Student: The target is the cold shock-like protein CspA. Its site is a face of β-strands with exposed aromatic side chains, bordered by charged loops and a short helix.

The target sequence: MDTGTVKWFNETKGFGFITPDSGGDDLFAHFSEIRSEGYKTLAENQKVSFETKRGPKGLQAANIKPL

The starting binder, a nanobody: QVQLVESGGGLVQPGGSLRLSCAASGFTISDYYDYIMGWFRQAPGQGLEAVAAIILEDGTAYYADSVKGRFTISRDNSKNTLYLQMNSLRAEDTAVYYCAAIDIRGKDVSDLYFYWGQGTLVTVSS

How do they meet?

Tutor: All structures and binding effects here come from computation, not from measurement. Numbering is sequential along each chain, and swaps are always in the binder. Its framework and CDR2 cover target Trp8 and Phe17, CDR1 and CDR2 meet target Lys13 and Phe15, and CDR3 lies across target Phe28 and His30. Each round is compared with the best design so far, the parent.

Student: The first round is Y33R+D108N+F114W. Tyr33 grazes target Lys13, Asp108 grazes target His30 and Ser32, and Phe114 rests on target Phe28 and Lys57. Is affinity gained or lost?

Tutor: Neither; predicted affinity is conserved, so the parent stays. Arg33 makes a backbone hydrogen bond with Lys13, and the larger Trp114 also reaches target Phe17. Extra contact apparently need not bring a net benefit.

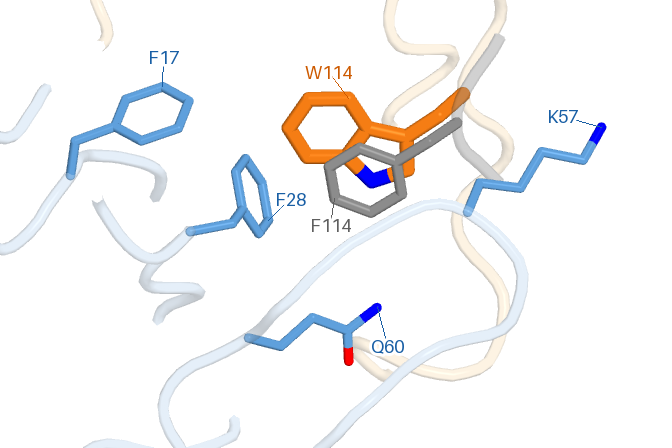
F114W near target Phe17, Phe28 and Lys57, with the old side chain gray, the new one orange and target residues blue. Throughout, dashed lines are the polar contacts of just the one model drawn; the text counts only contacts that most of the models share.

Student: How would you classify D34Q+E57W+I104F? Asp34 in CDR1 and Glu57 in CDR2 form salt bridges with target Lys13, which Ile104 in CDR3 also touches.

Tutor: Affinity-reducing, by prediction. Trp57 and Phe104 lie against Lys13, and Phe104 reaches target His30, but both bridges vanish. Rings probably cannot replace the acids around that positive charge.

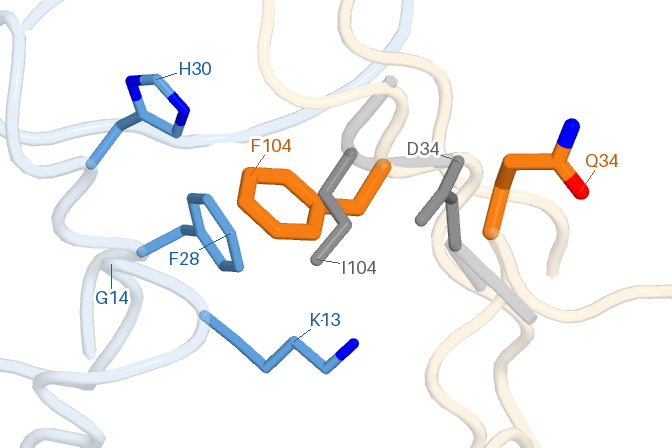
I104F and D34Q near target Lys13, Phe28 and His30.

Student: How would binding shift with E57D+I104F+V109Y? Glu57 and Ile104 meet target Lys13; Val109 in CDR3 contacts target His30, Glu33 and Gln60, with a backbone hydrogen bond to Ser32.

Tutor: It is not expected to shift, and the parent remains. Tyr109 keeps only His30 and Phe104 makes little contact, but Asp57 preserves the salt bridge. Keeping both acids may be why this fares better than the previous round.

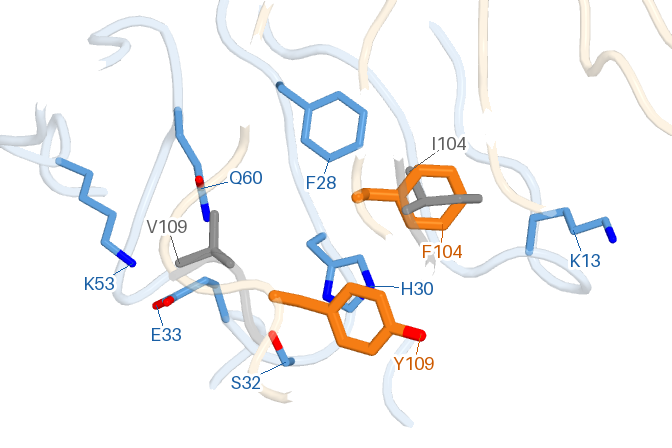
V109Y and I104F near target Lys13, His30 and Glu33.

Student: Does I36A+E57K+Y62E gain or lose affinity? Ile36 in CDR1 sits on target Phe15, Glu57 pairs with target Lys13, and Tyr62 in CDR2 covers target Trp8 and hydrogen-bonds to Asn10.

Tutor: It loses predicted affinity. Ala36 still meets Phe15, and Glu62 keeps Trp8 and the hydrogen bond. Lys57 hardly reaches Lys13, so charge reversal is a plausible cause, though the two smaller side chains may contribute.

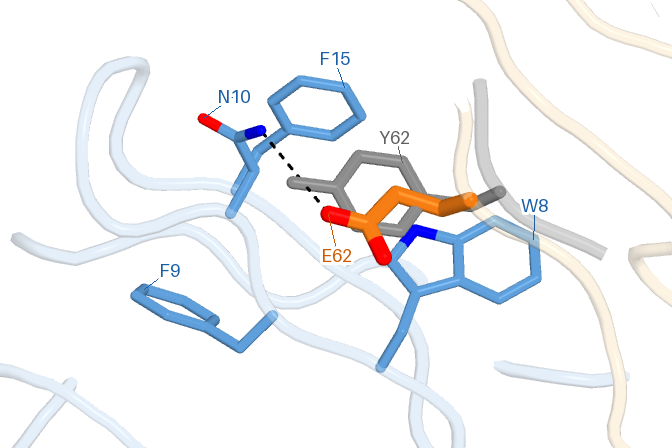
Y62E near target Trp8 and Asn10.

Student: Which class fits I104L+G106F+D108E, all in CDR3? Ile104 touches target Lys13, while Gly106 skims target His30 and Asp108 skims His30 and Ser32.

Tutor: Neutral in the model, so it is not adopted. Leu104 moves to target Phe15, and neither Phe106 nor Glu108 finds a lasting partner. These positions seem peripheral enough to tolerate change.

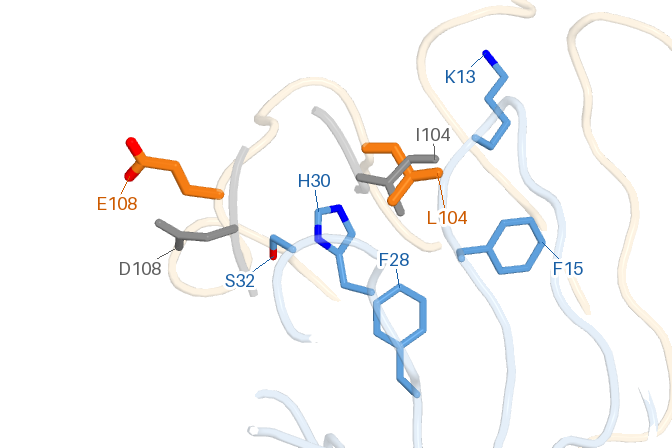
I104L and D108E near target Lys13, Phe15 and His30.

Student: What would V109S+L112I do to binding? Val109 lies against target His30, Glu33 and Gln60. Leu112 rests on target Phe28 and His30, with a backbone hydrogen bond to Lys57.

Tutor: It is predicted to strengthen, and this becomes the parent. Ser109 adds hydrogen bonds to target Glu33 and Lys53, plus a backbone one to Gln60. Ile112 keeps both rings but loses the Lys57 bond. A hydroxyl plausibly suits this polar patch, although either swap could carry the gain.

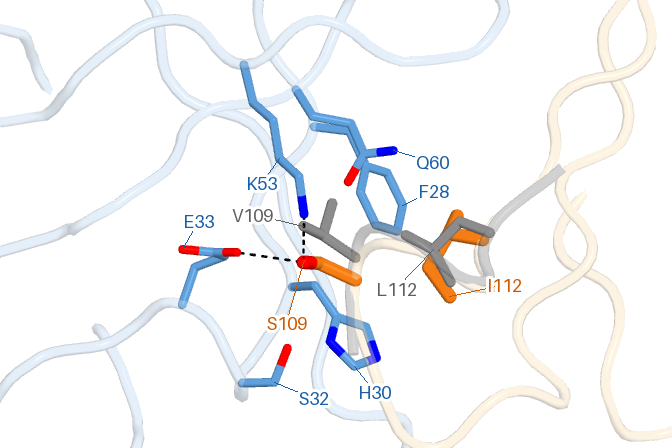
V109S and L112I near target Phe28, His30, Glu33 and Lys53.

Student: Does affinity rise or fall with E57D+S109F? Glu57 bridges to target Lys13, and Ser109 holds those new hydrogen bonds.

Tutor: Computed affinity falls. Asp57 keeps the bridge, whereas Phe109 only brushes target Ser32 and Gln60. Since E57D appears in an earlier neutral round, the likelier cause is a nonpolar ring in a polar patch.

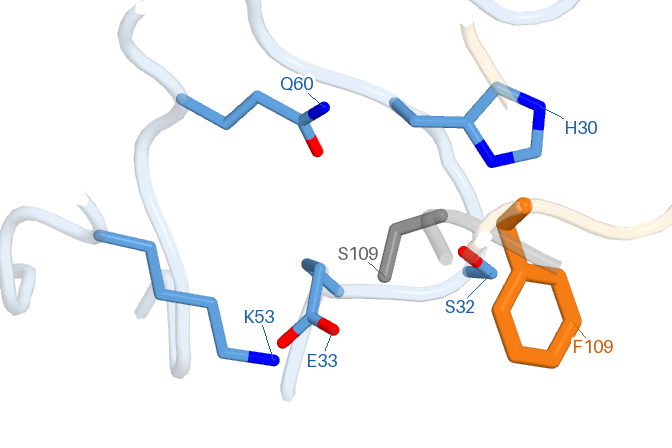
S109F near target Ser32, Glu33 and Gln60.

Student: How does D34S+I104Q+Y113K classify? Asp34 and Ile104 engage target Lys13, while Tyr113 in CDR3 has no stable partner.

Tutor: As affinity-reducing in the predictions. Gln104 hydrogen-bonds to the Lys13 backbone, Lys113 grazes target Lys57, and Ser34 loses contact. The missing salt bridge probably matters, and bringing two lysines together may too.

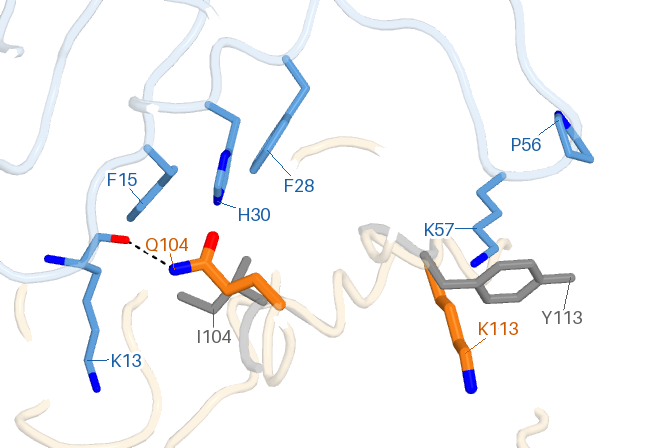
I104Q and Y113K near target Lys13 and Lys57.

Student: How would binding respond to D34S+E57H+Y62R? Both acids pair with target Lys13, and Tyr62 contacts target Trp8 and Asn10.

Tutor: It is expected to weaken. Both bridges go, Arg62 keeps only Trp8, and binder Ala53 loses its contact with that ring. Leaving Lys13 without a countercharge is again a likely cost.

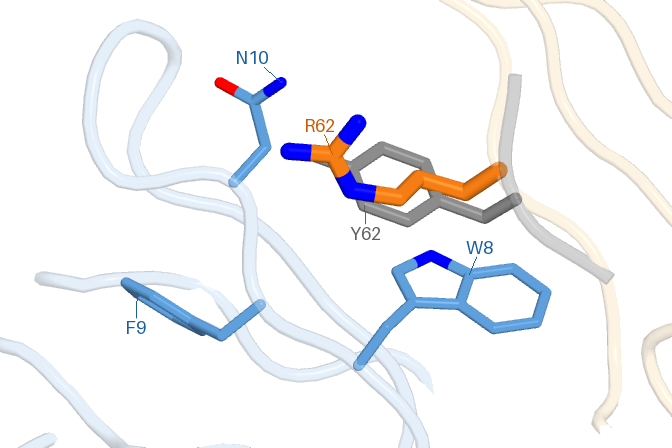
Y62R near target Trp8, Phe9 and Asn10.

Student: Is I36P+Y62T a gain or a loss? Ile36 leans on target Phe15, and Tyr62 on target Trp8 and Asn10.

Tutor: A loss of predicted affinity. Pro36 retains Phe15 and Thr62 retains Trp8, but the Asn10 bond goes, along with several contacts to target Lys13. Proline may distort the neighboring backbone, though its effect is not isolated.

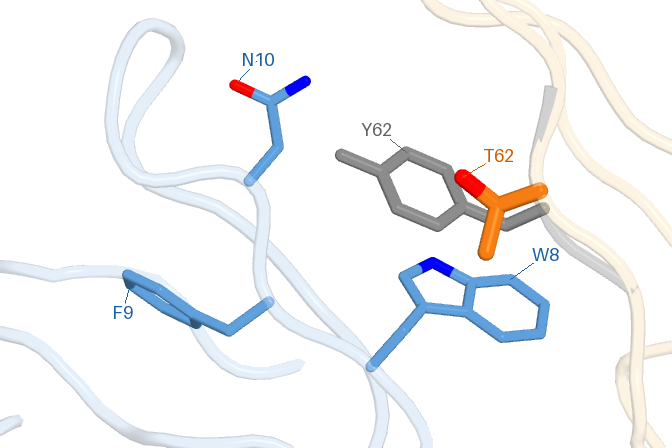
Y62T near target Trp8, Phe9 and Asn10.

Student: Where would you place I104V+F114R? In this parent, Ile104 touches target Lys13, and Phe114 touches target Phe28 and Gln60.

Tutor: In the affinity-reducing class, as modelled. Val104 settles on target Phe15 and Phe28, while Arg114 hydrogen-bonds to the backbone of target Leu59. That bond probably fails to repay the lost packing between rings.

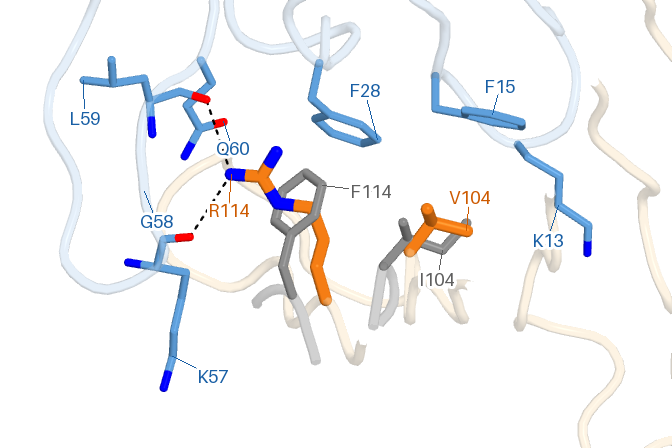
F114R and I104V near target Phe15, Phe28 and Leu59.

Student: How would binding move with D34T+A53D+I112V? Asp34 pairs with target Lys13, Ala53 in CDR2 sits against target Trp8, and Ile112 meets target Phe28 and His30.

Tutor: It is predicted to weaken greatly. The complex cannot be modelled reliably, so there are no new contacts to interpret. Burying a charge against Trp8 could be costly, especially while removing an acid from Lys13 and trimming a hydrophobic contact.

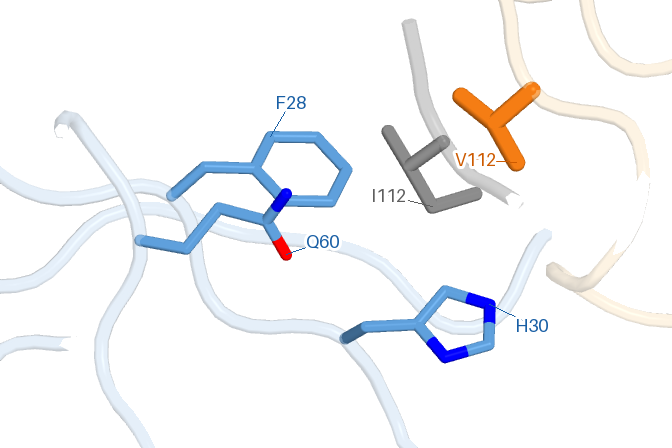
I112V, with the variant overlaid on the parent's pose, near target Phe28, His30 and Gln60.

Student: Does Y33L+S109T+F114L gain or lose? Here Tyr33 has a backbone hydrogen bond with target Lys13, Ser109 bonds to the polar patch, and Phe114 covers target Phe28 and Gln60.

Tutor: It loses affinity in the model. Leu33 only skims Lys13, Thr109 keeps just the hydrogen bond to target Lys53, and Leu114 leaves Phe28 for target Lys57. Several small losses may add up.

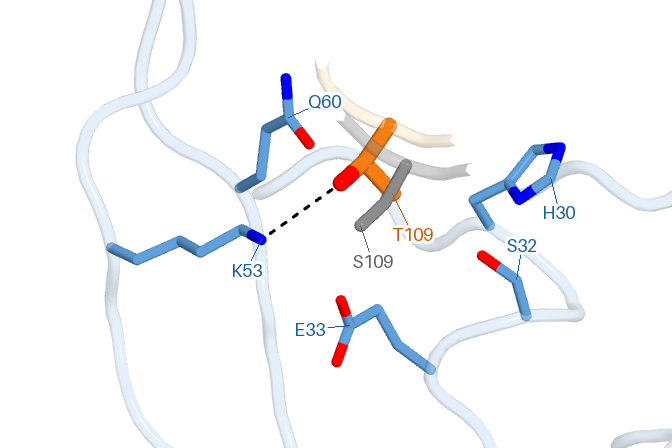
S109T near target His30, Glu33 and Lys53.

Student: What class is I55V+S109Y? Ile55 in CDR2 spans target Asn10, Lys13 and Phe15, and Ser109 bonds to target Ser32, Glu33, Lys53 and Gln60.

Tutor: Neutral for computed affinity, so the parent stands. Val55 gives up Asn10. Tyr109 keeps the backbone bond to Ser32 and lies against Glu33 and Lys53. That packing, which Phe109 lacks, may substitute for serine's other hydrogen bonds.

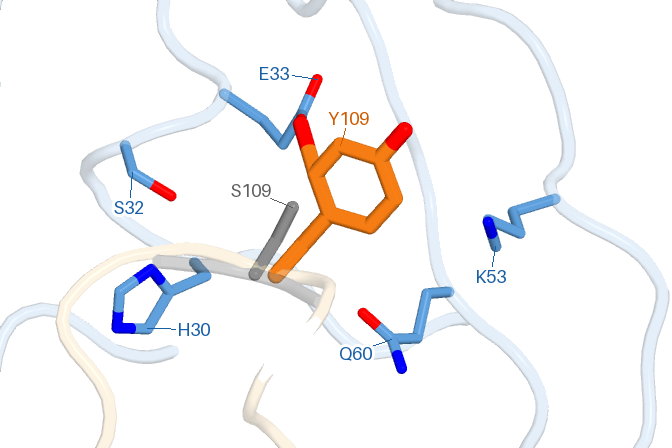
S109Y near target Ser32, Glu33 and Lys53.

Student: How would I36L+D108Q+S109E shift binding? Ile36 contacts target Phe15, Asp108 brushes target His30 and Ser32, and Ser109 occupies the polar patch.

Tutor: The prediction is weaker binding. Leu36 and Gln108 keep similar contacts. Glu109 forms a salt bridge with target Lys53 but sits close to target Glu33, so repulsion may outweigh the attraction.

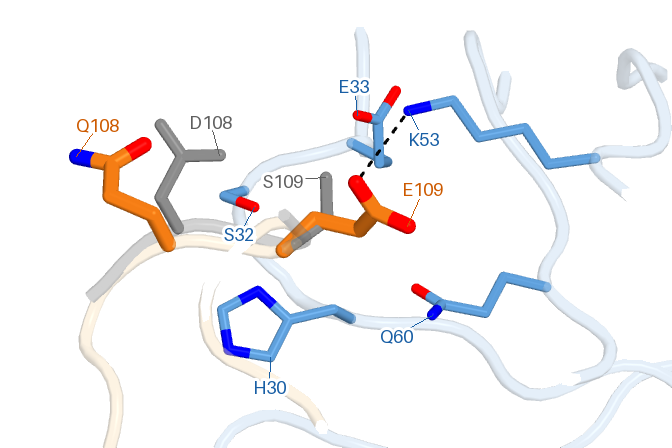
S109E and D108Q near target Ser32, Glu33 and Lys53.

Student: Is affinity gained or lost with A53I+Y62K+D108H? Ala53 touches target Trp8, Tyr62 meets target Trp8 and Asn10, and Asp108 skims target His30 and Ser32.

Tutor: Predicted affinity is gained, making this the parent. Ile53 reaches target Trp8, Phe15 and Phe17 together. Lys62 keeps only Trp8, His108 stays marginal, and binder Gly106 gains a backbone hydrogen bond to His30. Filling the aromatic cluster seems the best explanation, outweighing a lost salt bridge between binder Lys68 and target Glu44, but no variant tests Ile53 alone.

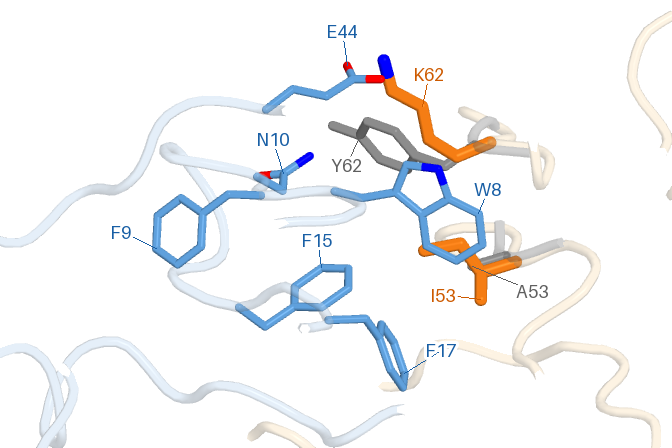
Y62K and A53I near target Trp8, Phe15 and Phe17.

Student: How would you class Y33F+I55W+F114M? Tyr33 now grazes target Lys13, Ile55 spans target Asn10, Lys13 and Phe15, and Phe114 meets target Phe28, Lys57, Gly58 and Gln60.

Tutor: Affinity-reducing, as computed. Phe33 loses contact, and Met114 keeps only Phe28 and Gly58. Trp55 holds the same partners, but binder Ile53 comes off Phe15. Crowding by tryptophan or the missing ring at 114 could be responsible.

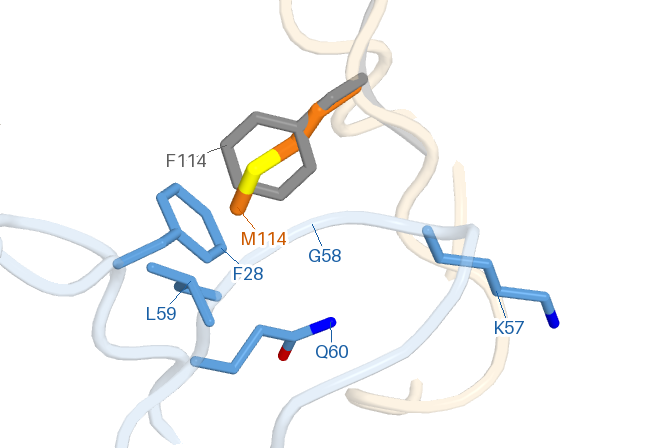
F114M near target Phe28, Lys57, Gly58 and Gln60.

Student: Would binding shift with S30E+S110Y? Ser30 in CDR1 has no lasting contact, and Ser110 in CDR3 makes a backbone hydrogen bond with target Lys57.

Tutor: No shift is predicted, and the parent is kept. Glu30 remains unengaged, while Tyr110 drops that bond and just brushes target Lys53, suggesting that the bond contributes little.

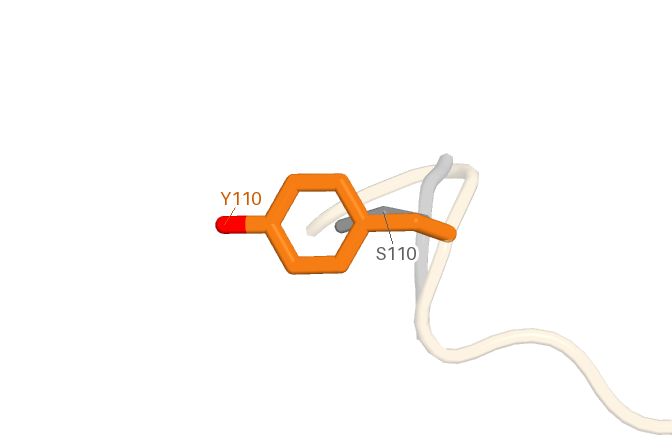
S110Y, with no target residue near enough to draw.

Student: Which design is best overall?

Tutor: The one carrying A53I+Y62K+D108H+V109S+L112I. It is predicted to bind far better than the start, with moderate confidence in its modelled interface.

Its sequence: QVQLVESGGGLVQPGGSLRLSCAASGFTISDYYDYIMGWFRQAPGQGLEAVAIIILEDGTAKYADSVKGRFTISRDNSKNTLYLQMNSLRAEDTAVYYCAAIDIRGKHSSDIYFYWGQGTLVTVSS

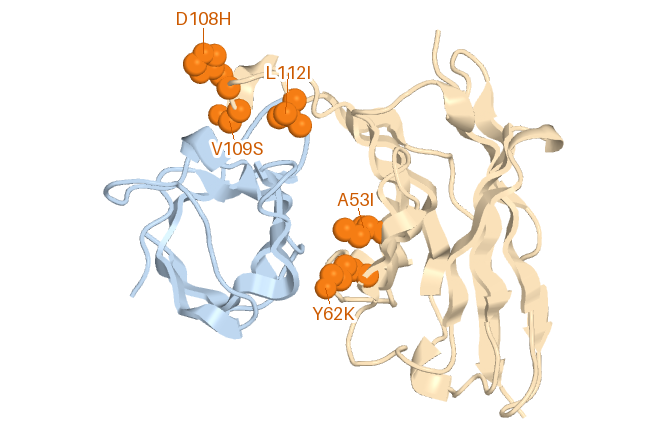
The final complex, with the target pale blue, the binder pale orange and side chains that differ from the start as orange spheres.

Student: What does this target want from a binder?

Tutor: The predictions favor hydrophobic cover for its aromatic face: binder Ile53 among target Trp8, Phe15 and Phe17, supported by binder Ile36, Phe40 and Ile55, then binder Ile102, Ile112 and an aromatic residue at 114 over target Phe28. At the edges, they favor acids at binder 34 and 57 around target Lys13, and serine at binder 109 beside target Glu33 and Lys53, with tyrosine tolerated. Binder positions 30, 108 and 110 seem permissive.

They disfavor removing those acids, losing the ring at 114, burying a charge at 53, or putting phenylalanine, threonine or glutamate at 109. Because the swaps come in groups, each of these preferences remains an inference.